# Mutating a nanobody against uroporphyrin-III C-methyltransferase

The target is bacterial uroporphyrin-III C-methyltransferase: MPIKTRRAYDPPTPDDGCRVLVDRLWPRGLKRETAGVDHWLRELAPSNELRQWFAHDPARWGEFRRRYADELQSPAAGTALAELRGLITAHPVVTLLYAARDTTCNNAEALRLWLEMEAGPGGT

The starting binder is a nanobody, numbered sequentially along its chain: QLQLVESGGGLVQAGGSLRLSCTASGSIGDSGWFRQGPGKEREFVAVIERKGGKAYYVDSVKGRFTISRDNAKNTLYLQMNSLKSEDTAVYYCAARDLRNPYKAYWGKGTRVTVSS

Structure prediction before any mutation:
Amino acid sequence: MPIKTRRAYDPPTPDDGCRVLVDRLWPRGLKRETAGVDHWLRELAPSNELRQWFAHDPARWGEFRRRYADELQSPAAGTALAELRGLITAHPVVTLLYAARDTTCNNAEALRLWLEMEAGPGGT
Amino acid sequence: QLQLVESGGGLVQAGGSLRLSCTASGSIGDSGWFRQGPGKEREFVAVIERKGGKAYYVDSVKGRFTISRDNAKNTLYLQMNSLKSEDTAVYYCAARDLRNPYKAYWGKGTRVTVSS
Repeated sequence: MPIKTRRAYDPPTPDDGCRVLVDRLWPRGLKRETAGVDHWLRELAPSNELRQWFAHDPARWGEFRRRYADELQSPAAGTALAELRGLITAHPVVTLLYAARDTTCNNAEALRLWLEMEAGPGGT
Repeated sequence: QLQLVESGGGLVQAGGSLRLSCTASGSIGDSGWFRQGPGKEREFVAVIERKGGKAYYVDSVKGRFTISRDNAKNTLYLQMNSLKSEDTAVYYCAARDLRNPYKAYWGKGTRVTVSS
């Protein structure tokens, strides 16, 4: 199941497939008409409290992923997560977009890893 | 090449019901329904996992629509109750190929018109 992650500020490529922004706020300075964002699922973003606690600290990455998984299973994320699962079903490739500078320890990467662990029977 | 054929669309009065079917030419993995209303972008409606049958819906159809599947018949269903004019759209099924999960396929769509 090819789920990719890319910074929203990087130019879209044809290999990106369905492009889904998973940040709470629209990336500053990014123009809607050129961003190539097919869907904006802001309810999938980590809570502000979790994001601030994590602060992209690599020592906290494992715990961040655990807490974010709990947030993704909450009612607040429910409809957006259902829509993302539908998009993953319907598109050969889905690319999760994010604004953060850290390309390895960010919310989109955590979401991708969580979705890959949930692949197969009975996700959440 | 997996082929998907939707059926069951038509004209129905508000408050009424329709059952959509999507028959695949082979075994399907996770699968779902999307719709495109007049002048609108295609939007997610429902998805159902092959294993366990867990289903997910957009909020606007929760409690009114039920997605289900029959793996022996390679068929996906959407039971639509308490239909509203806002549900007017072309409905498309989409599915992953069970033998090649990197491939996803779409049907040609079936039209649902809800009149007041």

All structures and binding effects here come from computational prediction, not laboratory measurement.

## A95R

What happens when the binder's Ala95 becomes arginine?

Computed binding goes down sharply. Ala95 only grazes the target's Thr89, and with arginine the binder has no reliable predicted position. A long, charged side chain may not fit where a methyl group sits, so the starting design remains the running best.

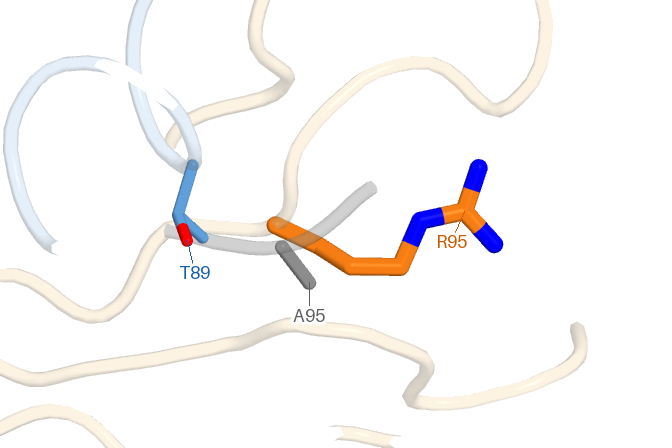
A95R is overlaid on the earlier pose near target Thr89, with the old side chain gray, the new one orange and target residues blue. Each close-up shows one of several predicted models, with close polar atoms joined by dashes; the discussion ignores those that don't recur across predictions.

## A104F

How does phenylalanine fare in place of the binder's Ala104?

The variant scores far below the running best. Alanine rests against the target's Ala90 and His91, where a helix gives way to a loop. With phenylalanine the docking becomes uncertain, which suggests that the ring is too bulky for this spot.

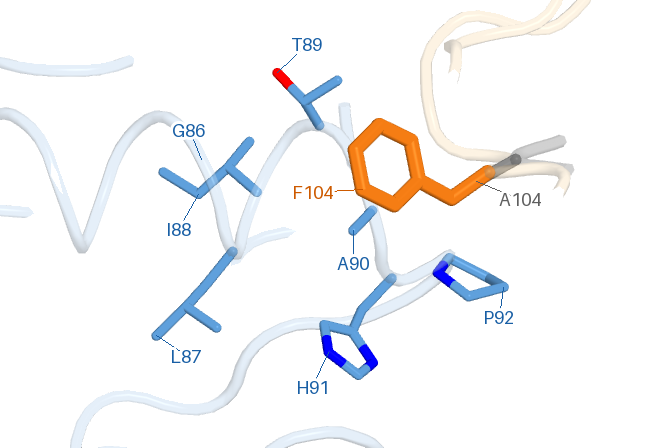
A104F is laid onto the earlier pose beside target residues Gly86 through Pro92.

## S31K

What does lysine do at the binder's Ser31?

This variant is predicted to bind more weakly. Serine makes only glancing contact with the target's Thr89, and the lysine variant cannot be placed with confidence. Added length or charge could be responsible, but so faint a contact explains little.

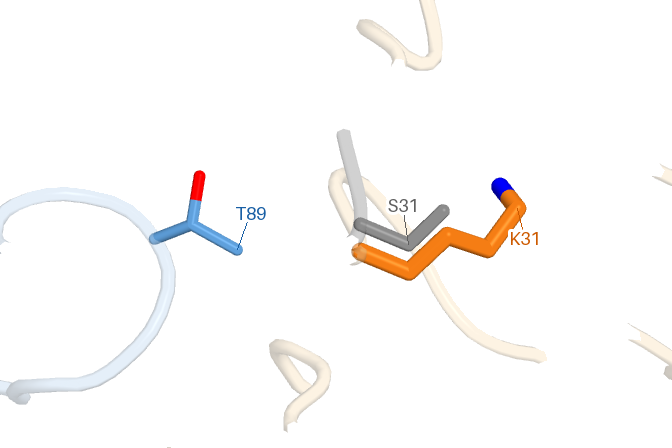
S31K is shown with target Thr89.

## R96F

What follows from exchanging the binder's Arg96 for phenylalanine?

The mutation is predicted to destabilize the complex greatly. Arg96 lies against the target's Thr89 and hydrogen-bonds to the backbone of Ile88, Thr89 and His91. Helix ends often expose carbonyl oxygens that suit arginine's hydrogen-bond donors. A phenyl ring has no such donors, which may be why no dependable pose emerges.

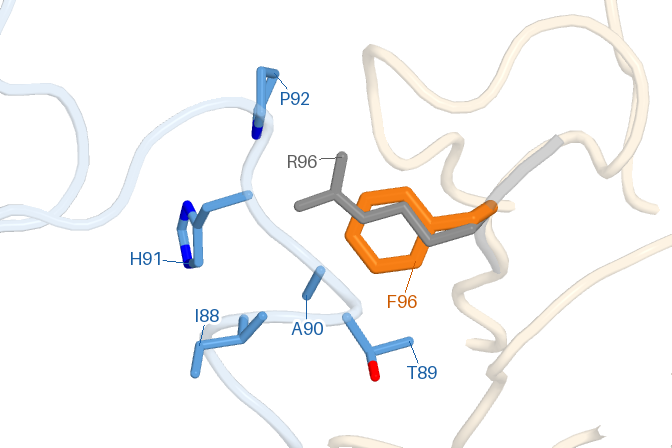
R96F is superimposed on the earlier pose with target residues Ile88 through Pro92.

## Y56Q

How does the binder respond when its Tyr56 becomes glutamine?

It is predicted to bind far worse. Tyrosine packs against Ala82 and Arg85 on the target helix, whereas the glutamine variant has no trustworthy placement. Glutamine can still form hydrogen bonds, so the missing feature is plausibly the broad aromatic face.

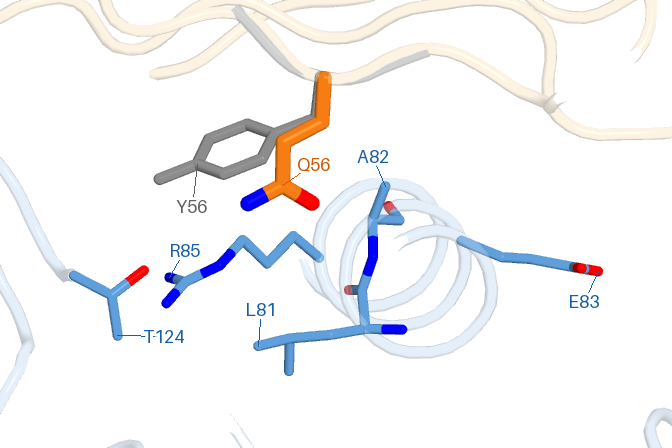
Y56Q is overlaid on the earlier pose near target Leu81, Ala82, Glu83 and Arg85.

## E49D

What is the effect of shortening the binder's Glu49 to aspartate?

Computed binding goes down. Glu49 forms a salt bridge with the target's Arg85, and aspartate keeps the charge on a shorter arm. That may put the charge in a less suitable place, although the new pose is too uncertain to tell.

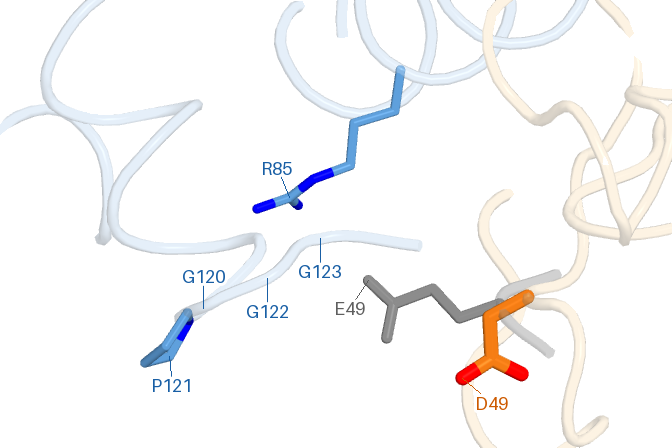
E49D appears with target Arg85 and the loop from Gly120 to Gly123.

## Y102R

What if the binder's Tyr102 becomes arginine?

The variant is predicted to bind more tightly, and Y102R is carried forward into a new running best. Tyrosine lies against the target's Met1 and Pro2 and hydrogen-bonds to the Met1 backbone. Arginine gives up those contacts and merely brushes the target's Pro92, so the contacts do not explain the gain.

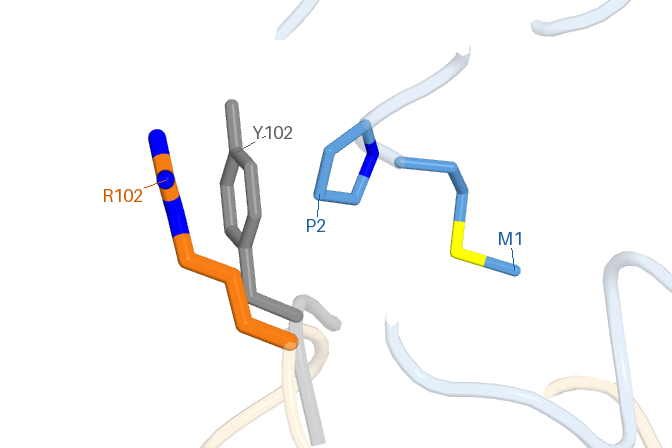
Y102R is shown beside target Met1 and Pro2.

## A104V

How does valine compare with alanine at the binder's position 104?

It scores above the running best, so A104V is kept alongside Y102R. Alanine touches the target's Ala90 and His91, while valine meets Ala90 and Pro92. Elsewhere, binder Ala94 loses its packing against target Ala90, and binder Trp106 loses its hydrogen bond to that residue's backbone. A modestly larger nonpolar group seems to fit well enough to outweigh those losses.

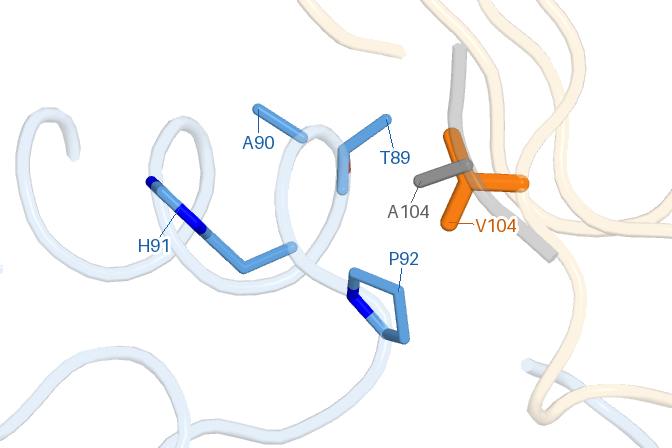
A104V is drawn with target Thr89, Ala90, His91 and Pro92.

## Y56R

What does arginine do in place of the binder's Tyr56?

Computed binding goes down steeply. In the running best, tyrosine covers the target's Ala82 and Arg85 and also hydrogen-bonds to Arg85. The variant yields no convincing pose. Repulsion from Arg85 may contribute, but neutral glutamine also does badly, pointing to loss of the ring as a shared cause.

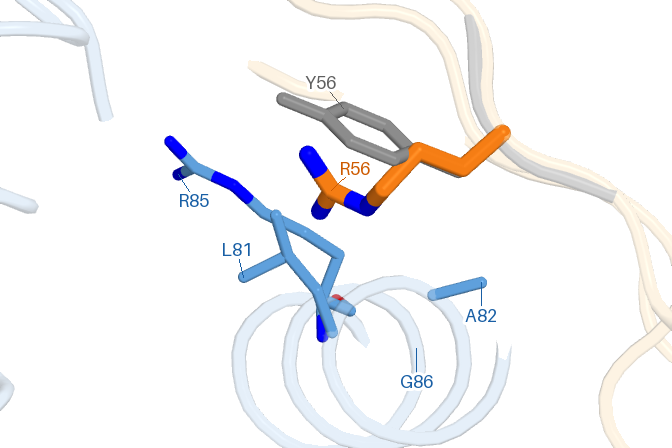
Y56R is laid onto the earlier pose near target Leu81, Ala82, Arg85 and Gly86.

## R96L

How does leucine perform at the binder's Arg96?

The variant is predicted to bind much more weakly. Arg96 now rests against the target's Pro2 and Pro92 and hydrogen-bonds to the backbone of Ile88, His91 and Pro92. Leucine could offer nonpolar packing but not those bonds, a likely reason why its docking is unresolved.

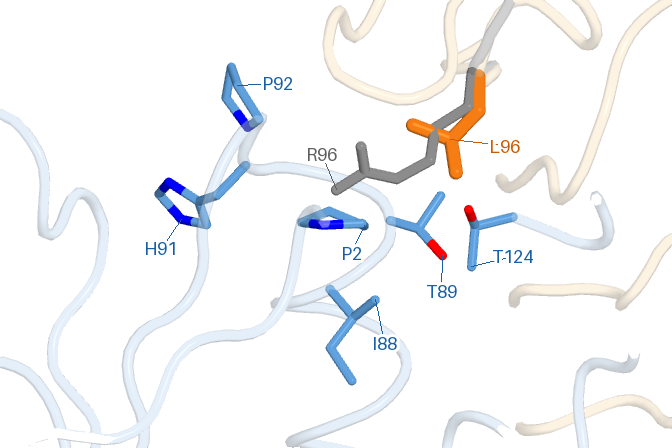
R96L is overlaid on the earlier pose with target Pro2, Ile88, His91 and Pro92.

## V104Y

What comes of replacing the binder's Val104 with tyrosine?

This is predicted to destabilize the complex severely. Valine nestles against the target's Ala90 and Pro92, but tyrosine leaves the binder's position in doubt. As with phenylalanine earlier, an aromatic ring probably needs more room than the helix end allows.

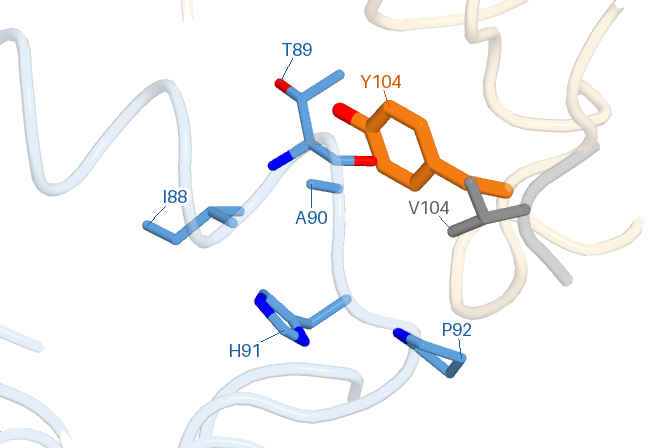
V104Y is superimposed on the earlier pose beside target residues Ile88 through Pro92.

## K51F

What happens with phenylalanine at the binder's Lys51?

The variant scores below the running best. Lysine skims the target's Pro121, while phenylalanine finds no consistent partner, and binder Asp30 loses its contact with target Thr124. The ring may be left exposed to water, though these small contact changes do not settle the cause.

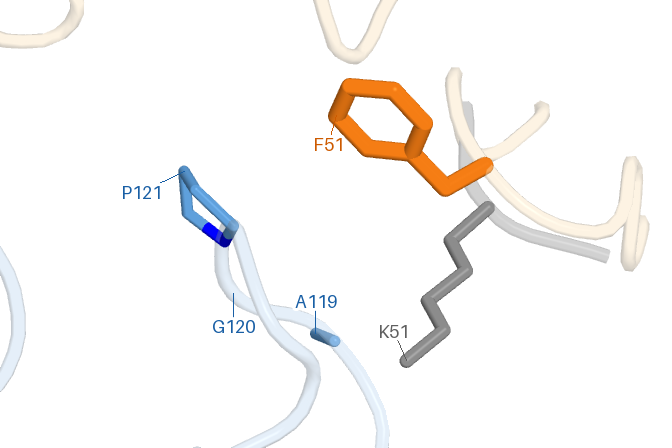
K51F appears near target Ala119, Gly120 and Pro121.

## E49T

How does threonine fare in place of the binder's Glu49?

Computed binding goes up, and E49T joins Y102R+A104V in the running best. The salt bridge to the target's Arg85 gives way to a faint touch. Binder Tyr56 switches its hydrogen bond from target Arg85 to Glu118, while binder Asp30 and Val47 lose contact with target Thr124 and Gly86, respectively. A small, neutral residue may let its neighbors settle more favorably, which charged aspartate apparently does not.

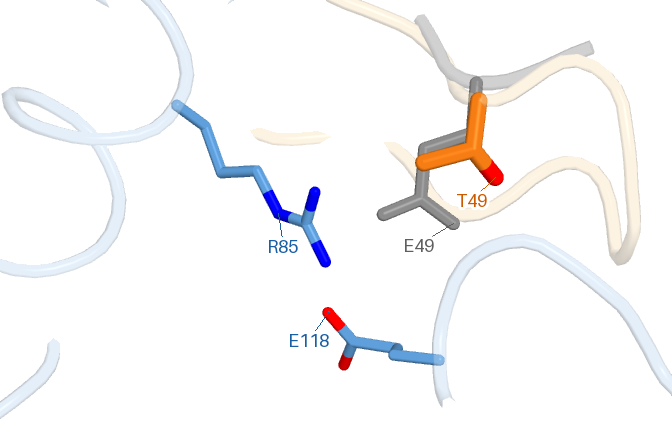
E49T is shown with target Arg85 and Glu118.

## R96Y

What does tyrosine do at the binder's Arg96?

The variant is predicted to bind far worse. Arginine bonds to the backbone of the target's Ile88, His91 and Pro92, whereas tyrosine gives no reliable arrangement. Its hydroxyl can donate a hydrogen bond, but presumably cannot match the spread of donors on arginine's flexible side chain.

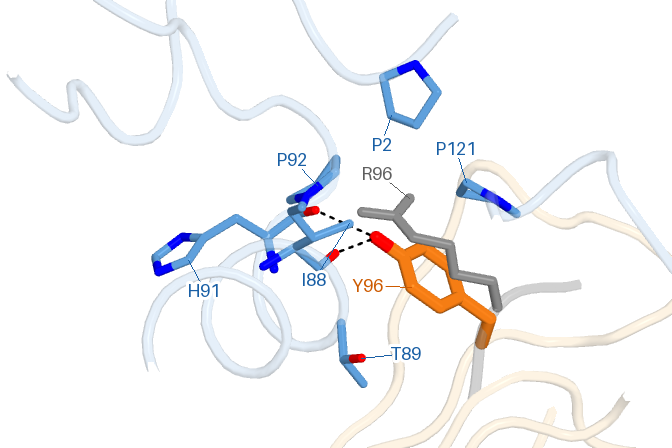
R96Y is drawn with target Pro2, Ile88, His91 and Pro92.

## R102F

What if the binder's Arg102 becomes phenylalanine?

Computed binding is essentially unchanged, and the running best keeps arginine. Arg102 lightly touches the target's Pro2, Pro92 and Val93, while phenylalanine packs against Pro2 and Val93. The closer contact brings no clear benefit, suggesting that packing here contributes little.

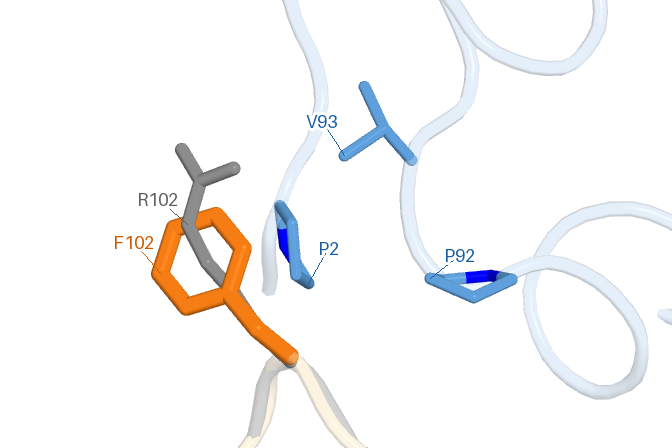
R102F appears beside target Pro2, Pro92 and Val93.

## V104F

How does phenylalanine compare with the binder's Val104 in the present background?

It scores far below the running best. Valine's fit against the target's Ala90 and Pro92 is replaced by an uncertain pose. This echoes A104F in the starting design, so the apparent size limit persists despite the mutations elsewhere.

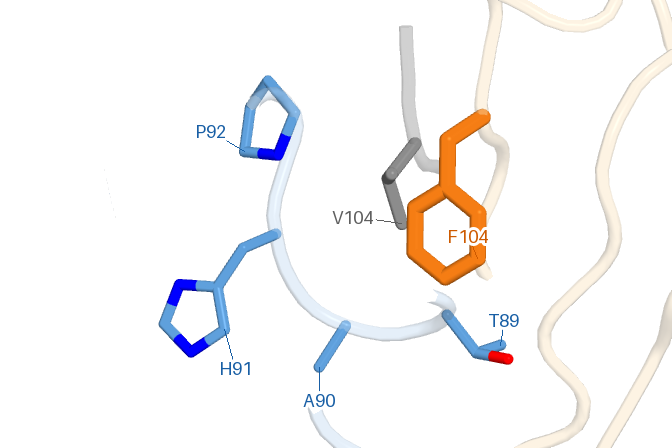
V104F is shown with target Thr89, Ala90, His91 and Pro92.

## R96I

What follows when the binder's Arg96 becomes isoleucine?

Computed binding goes down a long way. Isoleucine touches the target's Met1, in place of arginine's packing against Pro2 and Pro92 and its bonds to the backbone of Ile88, His91 and Pro92. Together with the other replacements here, this suggests that nonpolar contact cannot make up for those hydrogen bonds.

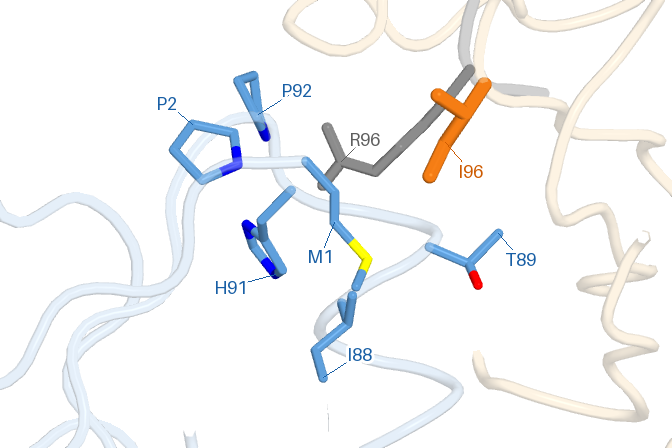
R96I is drawn with target Met1, Pro2, Ile88, His91 and Pro92.

## V47G

What is the effect of glycine at the binder's Val47?

The variant is predicted to bind much more weakly and is not kept. Valine sits against the target's Arg85 and Thr89, while glycine makes no lasting contact. Binder Tyr56 also loses its packing against target Leu81 and Ala82, as does binder Asp59 against target Thr79. Valine therefore seems to help seat a longer stretch of the helix.

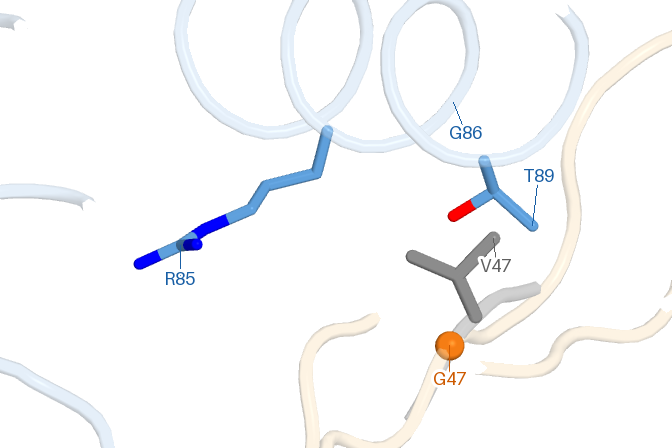
V47G appears with target Arg85, Gly86 and Thr89.

## E49T+Y102R+A104V

Which design comes out best overall?

It carries E49T+Y102R+A104V: QLQLVESGGGLVQAGGSLRLSCTASGSIGDSGWFRQGPGKEREFVAVITRKGGKAYYVDSVKGRFTISRDNAKNTLYLQMNSLKSEDTAVYYCAARDLRNPRKVYWGKGTRVTVSS

This design is predicted to bind far better than the starting nanobody, and its interface is modelled with confidence.

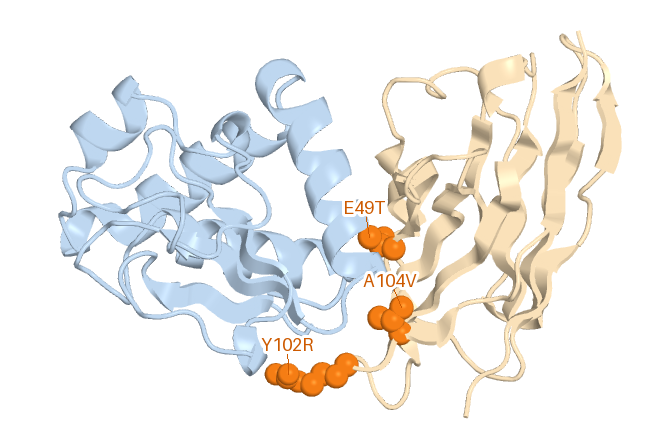
The whole final complex shows the target in pale blue and the binder in pale orange, with the side chains changed by E49T+Y102R+A104V as orange spheres.

## What does this target want from a binder?

The predictions favor a binder that covers the target helix from Thr79 to Ala90 and grips the backbone at its end. Binder Arg96 supplies that grip through hydrogen bonds to target Ile88, His91 and Pro92. Nearby, binder position 104 does best with a compact nonpolar side chain, valine, against target Ala90 and Pro92.

Along the helix, the predictions favor binder Val47 against target Arg85 and Thr89, and binder Tyr56, which lies over target Leu81, Ala82 and Arg85 and hydrogen-bonds to Glu118. Binder Phe34, Phe44 and Trp106 add aromatic packing, binder Asp59 hydrogen-bonds to target Thr79, and binder Lys54 forms a salt bridge with target Glu118, though no variant tests these residues.

Elsewhere on the binder, neutral threonine is preferred to either acid at position 49, even at the cost of a salt bridge. Lys51, which ends up against target Ala119 and Gly120, is favored over phenylalanine. At position 102, arginine scores above tyrosine and about level with phenylalanine.

The binder changes that the predictions argue against most strongly are aromatic or aliphatic replacements for Arg96, rings at 104, glutamine or arginine at 56, glycine at 47 and arginine at 95. Lysine at 31 carries a smaller predicted cost.